Client: The target is an EscG/YscG/SsaH family type III secretion needle protein co-chaperone from Pseudomonas: MNFNYQEMLRIIRSASFNDEMASELLLELGRHAPACDLAYRFLDIAGHMSAEAKSLAALYQPMAAEKVSSPRN

The starting binder is a nanobody: QVQLVESGGGLVQPGGSLRLSCAASRSISDLFAVGWYRQAPGKERESVASHYVRGIIIYADSVKGRFTISRDNAKNTVYLQMNSLKPEDTAVYYCTTKLRTSPDNSWGQGTQVTVSS

The predicted pose of the binder on its target:
């Protein structure tokens, strides 16, 4: 687990991207939903996935920058 | 951590109009959604109108064609124009927001709308 740090970073970045893509799809499903209750369910899930994507991105960026910018002794 | 202040409620006769305002403490362009809910005595809170990112707007069937939600990003204010008001529209109206970075909603204190002859 720990010696696969680069794989962990790759997984976090991929998960963030996938959540953002799913959020965009759910927004379009909500836009075209035939009933208000269904629209609200799609849009609520879209909001949760968007927030998760941003949290993962916020986790990823300092971890990736720290590895690149920190000298190794 | 959005503070919301509603205004514009009051007493109006059936067929009348009101415009509700909701002032937000931060930029509404940063929000995933803004909207209006209402709660009548003894009833559950229900969504009335919601404005999501990407220009997606949802109205409850009971208000469609009579109510209009809009945003003024420069003033950080959300509006609900209510036309052709009916007694069944009587409720406390709440402004709500959802941040892009949080699954939780923020709520205002509400403003009373009473439609009565």
């Amino acid at each position: 687990m720990n010696f696969n740090y680069q794989e962990m970073l790759r997984i976090i970045r991929s998960a963030s991207f996938n959540d953002e893509m799913a959020s965009e799809l759910l927004l379009e499903l909500g836009r075209h939903a035939p009933a208000c209750d269904l629209a609200y369910r799609f849009l609520d899930i879209a909001g949760h996935m968007s927030a998760e994507a941003k949290s993962l991105a916020a986790l990823y960026q300092p971890m990736a920058a720290e590895k690149v910018s920190s000298p190794r002794n | 951590q959005v503070q919301l202040v509603e205004s514009g409620g009051g007493l109006v006769q059936p067929g009348g109009s009101l415009r509700l305002s909701c002032a937000a403490s931060r930029s509404i362009s940063d929000l995933f959604a803004v909207g209006w809910y209402r709660q009548a005595p003894g009833k559950e809170r229900e969504s009335v109108a919601s404005h999501y990112v990407r220009g997606i707007i949802i109205y409850a069937d009971s208000v469609k064609g009579r109510f209009t939600i809009s945003r003024d990003n420069a003033k950080n204010t959300v509006y609900l124009q209510m036309n052709s008001l009916k007694p069944e529209d009587t409720a406390v109206y709440y402004c709500t927001t959802k941040l892009r970075t949080s699954p939780d909603n923020s709520w205002g204190q509400g403003t009373q709308v009473t439609v009565s002859s």

How does it sit?

Consultant: All structures and changes in binding here are computed, with none measured. Numbering runs sequentially along each chain, and residues are the binder's unless I say otherwise.

The nanobody covers a helical surface. F32 in CDR1 and Y52, V53, I56 and I58 in CDR2 cluster around target L27, Y40 and L43. Two salt bridges flank them, R54 with target E24 and CDR3's K98 with target D44.

Client: What does I to V at position 58 do?

Consultant: Predicted affinity is about the same, so the start remains the incumbent, our best design so far. Valine, one carbon shorter, keeps target C36 and Y40 but loses target L43, a contact that seems dispensable here.

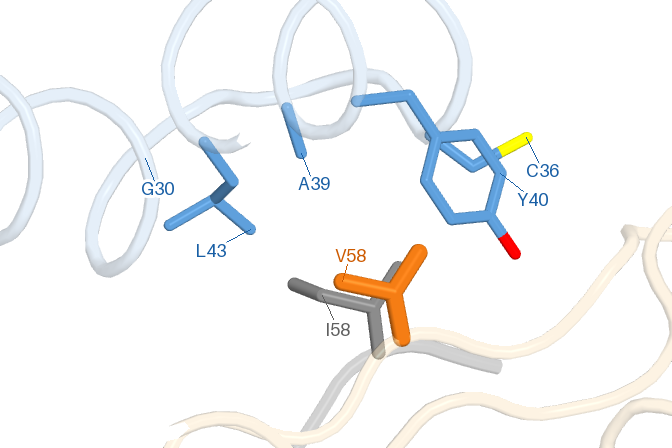
I to V at position 58, with the old side chain gray, the new one orange, and target residues including C36, Y40 and L43 blue. Throughout, dashed lines are the polar contacts of just the one model drawn; the text follows the consensus of the predictions, so the two can differ.

Client: And I to L at position 56?

Consultant: This variant is expected to be a much weaker binder. I56 nestles against target L27, R31 and L43, whereas the leucine variant cannot be placed reliably. The two side chains are equally large, so the site probably cares where they branch.

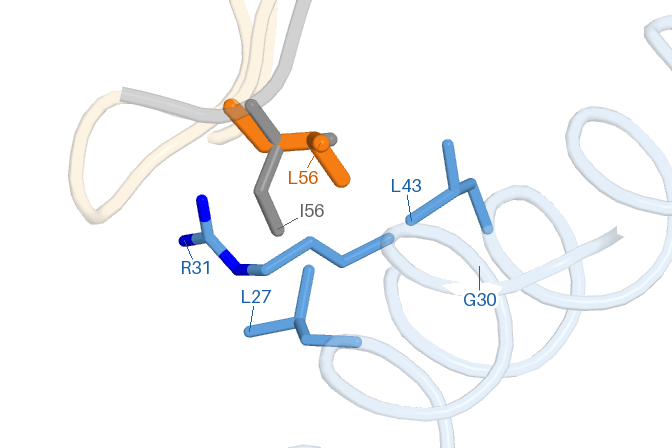
I to L at position 56, beside target L27, R31 and L43.

Client: What about Y to E at position 52?

Consultant: Predicted affinity is far lower. The tyrosine rests on target L43, and with glutamate no dependable binding arrangement emerges. A charged group is probably a poor substitute for a ring against leucine.

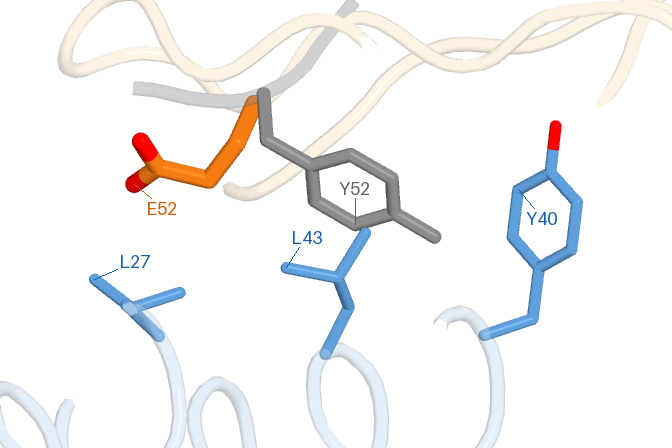
Y to E at position 52, near target L27, Y40 and L43.

Client: Suppose we combine V to G at position 53, G to S at position 55, I to D at position 58 and T to S at position 101?

Consultant: A much weaker binder is expected, with an uncertain pose. Glycine removes the side chain that meets target L27, and aspartate brings charge to a hydrophobic patch. Either could matter more than the peripheral substitutions at 55 and 101, but none is isolated.

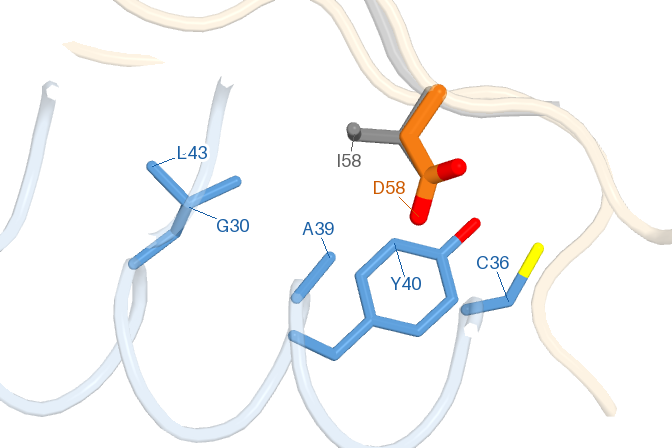
I to D at position 58, overlaid on the earlier pose near target C36, Y40 and L43.

Client: How does Y to L at position 52 fare?

Consultant: Its predicted affinity is much lower, and its placement is unclear. Leucine is hydrophobic too, so the contact with target L43 may depend on a flat aromatic ring.

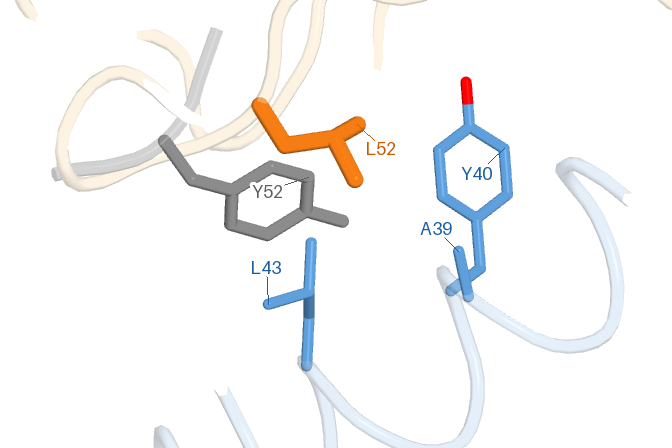
Y to L at position 52, beside target A39, Y40 and L43.

Client: Take F to L at position 32, Y to F at position 59 and R to H at position 100.

Consultant: Predicted affinity is far lower, with no trustworthy complex. F32 normally spans target L27, A46, G47 and S50, which leucine may cover poorly. R100's contact with target K54 is also at stake, so the cause remains open.

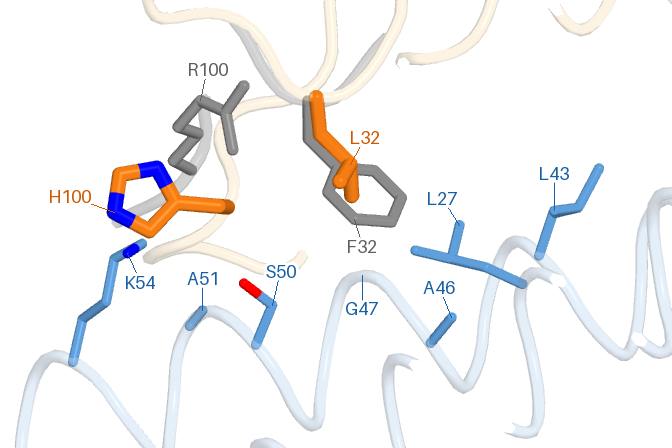
F to L at position 32 and R to H at position 100, overlaid on the earlier pose near target L27, G47 and K54.

Client: And F to P at position 32, S to G at position 50, R to F at position 100 and P to G at position 103?

Consultant: That is expected to be a far weaker binder, and its pose is unresolved. It gives up the F32 ring and the proline lying against target H48. Exchanging prolines and glycines may also reshape the loops.

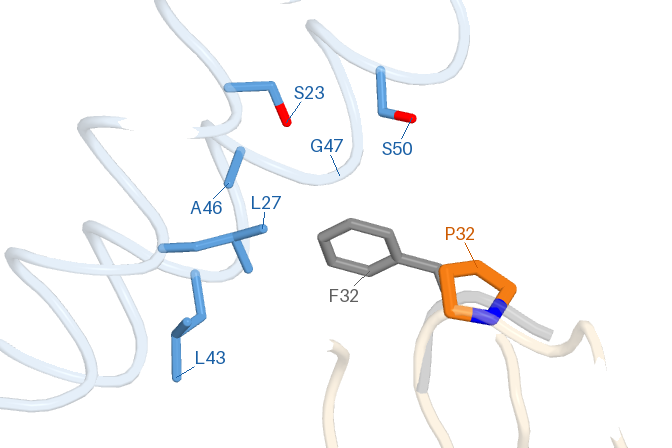
F to P at position 32, overlaid on the earlier pose near target L27, A46 and G47.

Client: What of Y to F at position 52, R to G at position 54, I to V at position 58 and S to G at position 102?

Consultant: Much lower predicted affinity results, without a reliable pose. R54 pairs with target E24 and makes a backbone hydrogen bond with target R31. Glycine cannot form the salt bridge and may loosen CDR2, making it a plausible but unproven cause.

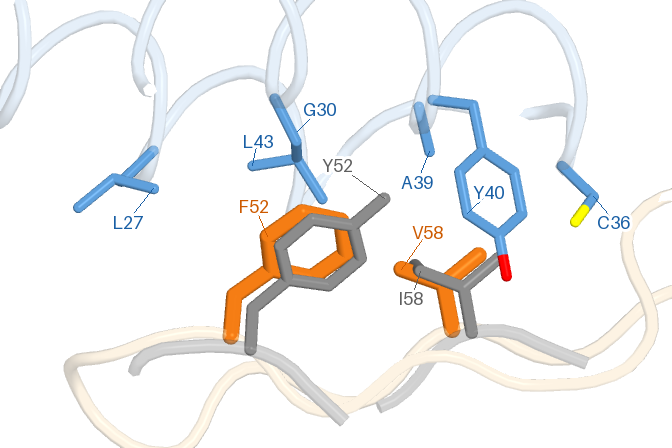
I to V at position 58 and Y to F at position 52, near target C36, Y40 and L43.

Client: Consider Y to H at position 52, G to D at position 55 and Y to R at position 59.

Consultant: Predicted affinity is lower. Histidine still meets target L43, positions 55 and 59 still graze target R31 and C36 respectively, and binder S50 gains a hydrogen bond to target Y40. These contacts do not explain the decline.

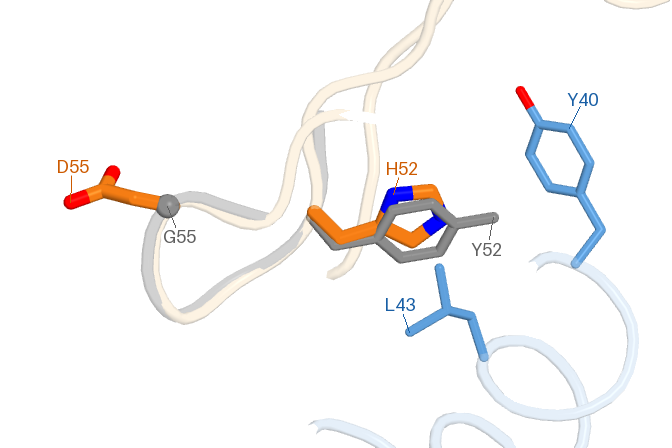
Y to H at position 52 and G to D at position 55, with target Y40 and L43.

Client: What follows from S to F at position 29, R to S at position 54, G to D at position 55 and I to V at position 58?

Consultant: The variant is expected to be a much weaker binder, with no settled placement. S29 has no stable target contact to lose. Removing R54's positive charge while adding a negative one next door may suit target E24 poorly.

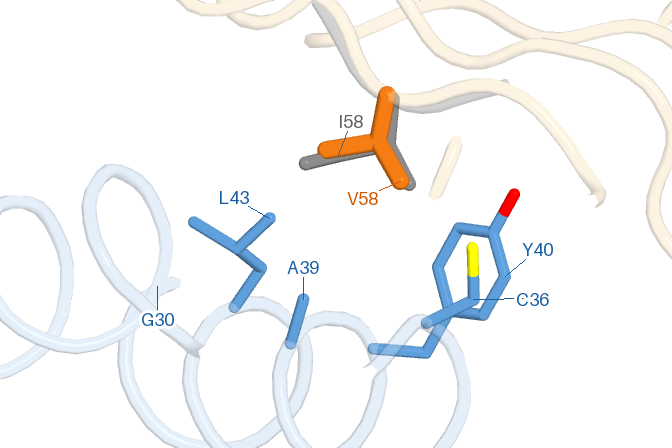
I to V at position 58, overlaid on the earlier pose near target C36, Y40 and L43.

Client: And Y to L at position 52, G to S at position 55 and T to S at position 101?

Consultant: Predicted affinity is far lower and the pose doubtful, as with leucine alone. The serines replace residues at the fringe of the interface and apparently cannot make up for the missing ring.

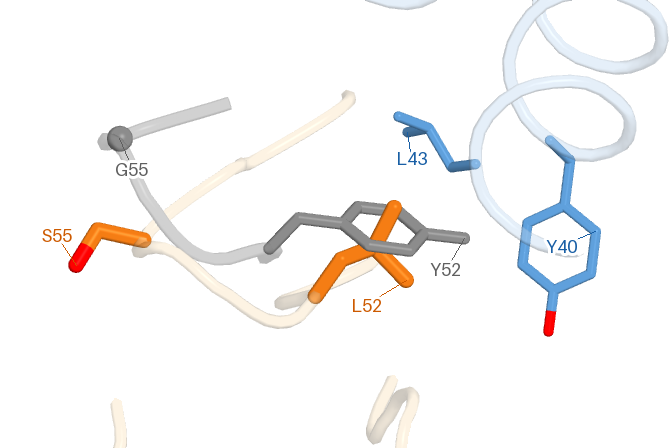
Y to L at position 52 and G to S at position 55, with target Y40 and L43.

Client: How about S to G at position 50, Y to M at position 59 and R to M at position 100?

Consultant: Predicted affinity is essentially unchanged, so the start stays the incumbent. Position 50 loses its light touch on target Y40, position 59 still brushes target C36, and position 100 shifts from target K54 to target D44. The effects may be small or may cancel.

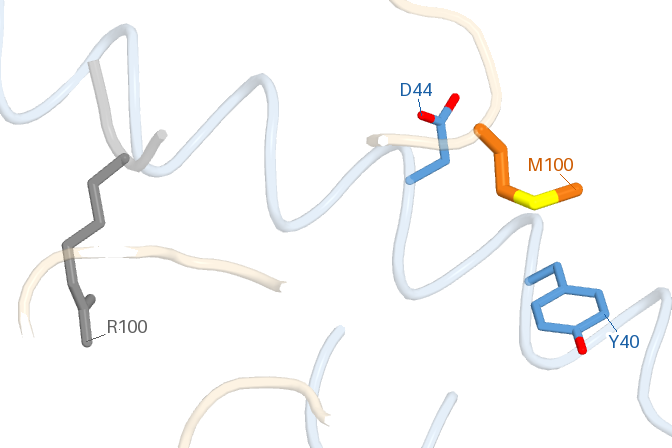
R to M at position 100 near target Y40 and D44, with the old binder overlaid on the new pose.

Client: Take Y to F at position 52, I to V at position 58, K to R at position 98 and P to Q at position 103.

Consultant: Predicted affinity is higher, and this variant becomes the incumbent. F52 reaches target Y40 as well as L43, while V58 lies against target C36, A39 and Y40. Binder S50 now packs against and hydrogen bonds with that tyrosine, though F32 loses target S50.

In CDR3, R98 keeps the salt bridge to target D44 and adds a hydrogen bond to its backbone. Q103 retains the packing on target H48 and hydrogen bonds to its side chain and backbone, which proline's ring cannot do. Both loops plausibly contribute, but no single substitution can take the credit.

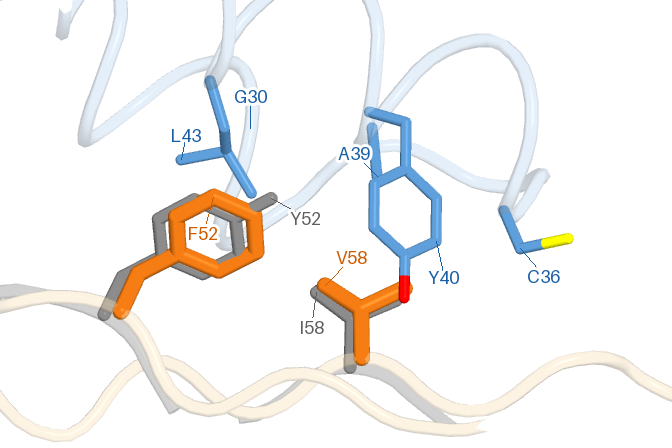
I to V at position 58 and Y to F at position 52, near target A39, Y40 and L43.

Client: From there, what about F to L at position 32, S to F at position 50, V to K at position 53 and R to I at position 54?

Consultant: A far weaker binder is expected, with no convincing pose. Both F32 and V53 normally contact target L27, and isoleucine cannot form the bridge to target E24. Phenylalanine may also crowd target Y40 where serine hydrogen bonds.

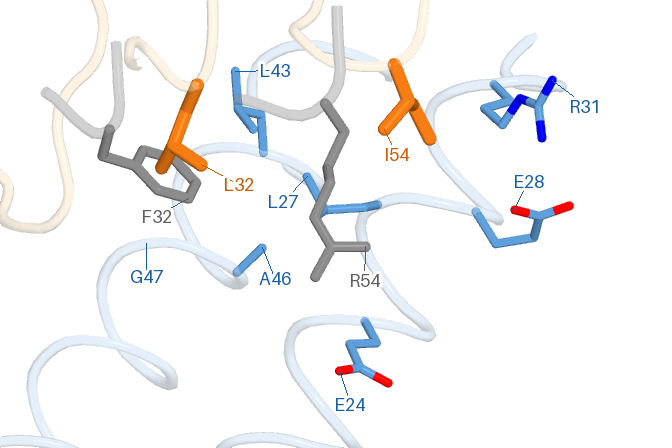
F to L at position 32 and R to I at position 54, near target E24, L27 and R31.

Client: And Y to M at position 59 alone?

Consultant: This is expected to be a stronger binder, so M59 joins the incumbent. Like tyrosine, this CDR2 methionine only skims target C36. Elsewhere R54 gains packing on target L27, so the effect may be indirect; the local contacts do not account for it.

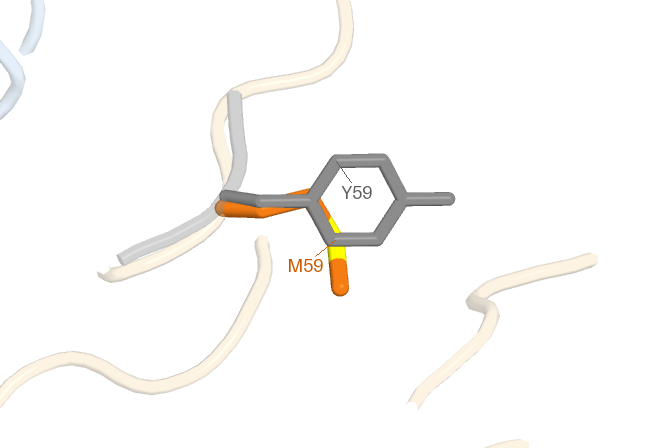
Y to M at position 59, with no target residue near enough to draw.

Client: What about S to T at position 50, F to D at position 52 and I to V at position 56?

Consultant: Predicted affinity is much lower, and the complex is poorly defined. Aspartate replaces the ring on target Y40 and L43 with a charge, echoing the glutamate variant. The subtler substitutions may also disturb the close fit of CDR2.

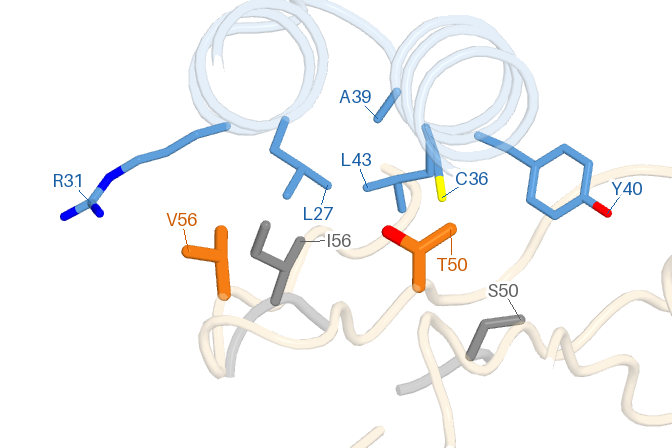
S to T at position 50 and I to V at position 56, near target R31, Y40 and L43.

Client: Consider R to W at position 100, T to L at position 101 and S to E at position 102.

Consultant: That variant has far lower predicted affinity. W100 trades target K54 for target D44 and H48, L101 settles on target A51, and E102 makes no lasting contact. Meanwhile R98 and Q103 lose their hydrogen bonds to the target backbone, and R54 leaves target L27. The added bulk may displace more useful interactions.

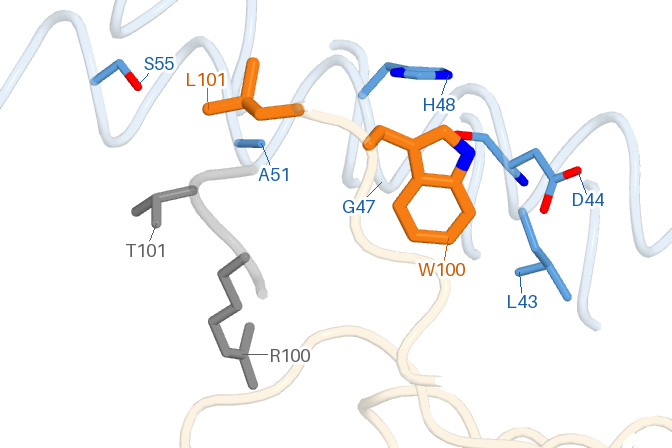
R to W at position 100 and T to L at position 101 near target D44, H48 and A51, with the old binder overlaid on the new pose.

Client: And A to F at position 33, R to K at position 100 and S to G at position 102?

Consultant: A stronger binder is expected, and all three carry forward. F33 has no stable target contact, but its CDR1 neighbor F32 gains target L43. K100 only brushes target S50, A51 and K54, and position 102 still grazes target A51. The loops may sit better, though the individual effects cannot be separated.

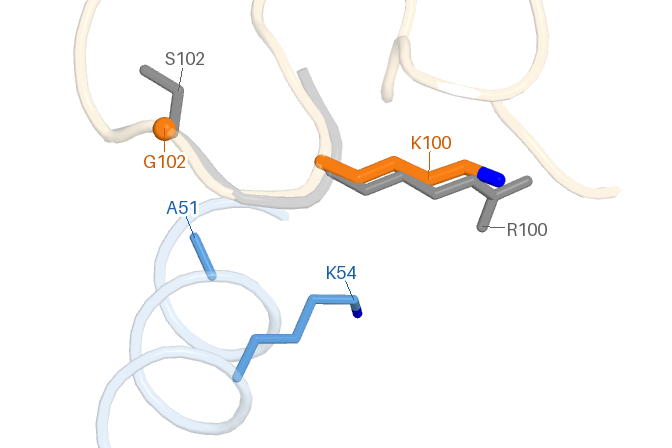
R to K at position 100 and S to G at position 102, near target A51 and K54.

Client: Which design is best overall?

Consultant: That last incumbent, whose predicted affinity is far higher than the starting design's: QVQLVESGGGLVQPGGSLRLSCAASRSISDLFFVGWYRQAPGKERESVASHFVRGIIVMADSVKGRFTISRDNAKNTVYLQMNSLKPEDTAVYYCTTRLKTGQDNSWGQGTQVTVSS

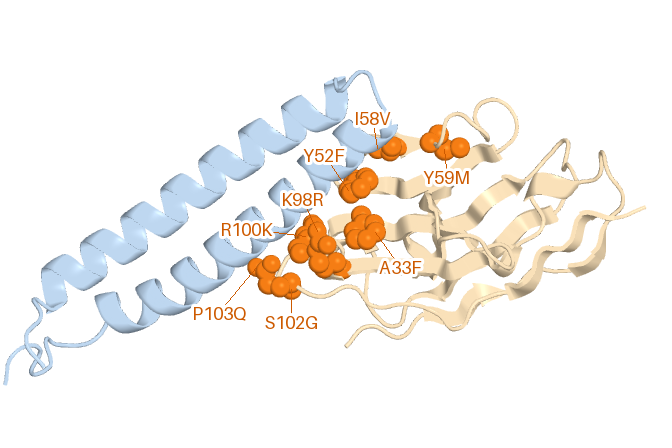
The final complex, with the target pale blue, the binder pale orange and side chains that differ from the start as orange spheres.

Client: So what does this target want?

Consultant: The predictions favor closely fitted hydrophobic cover over target L27, Y40 and L43: aromatic rings at binder positions 32 and 52, valine at 53, isoleucine at 56, and valine or isoleucine at 58. Methionine is preferred to tyrosine at 59. Around that core, the favored design pairs R54 with target E24, binder S50 with target Y40, R98 with target D44 and Q103 with target H48.

Single substitutions argue against leucine or glutamate at 52 and leucine at 56. Less directly, combined variants argue against adding charge to the core, replacing F32 or R54, and crowding positions 100 to 102 with bulky side chains.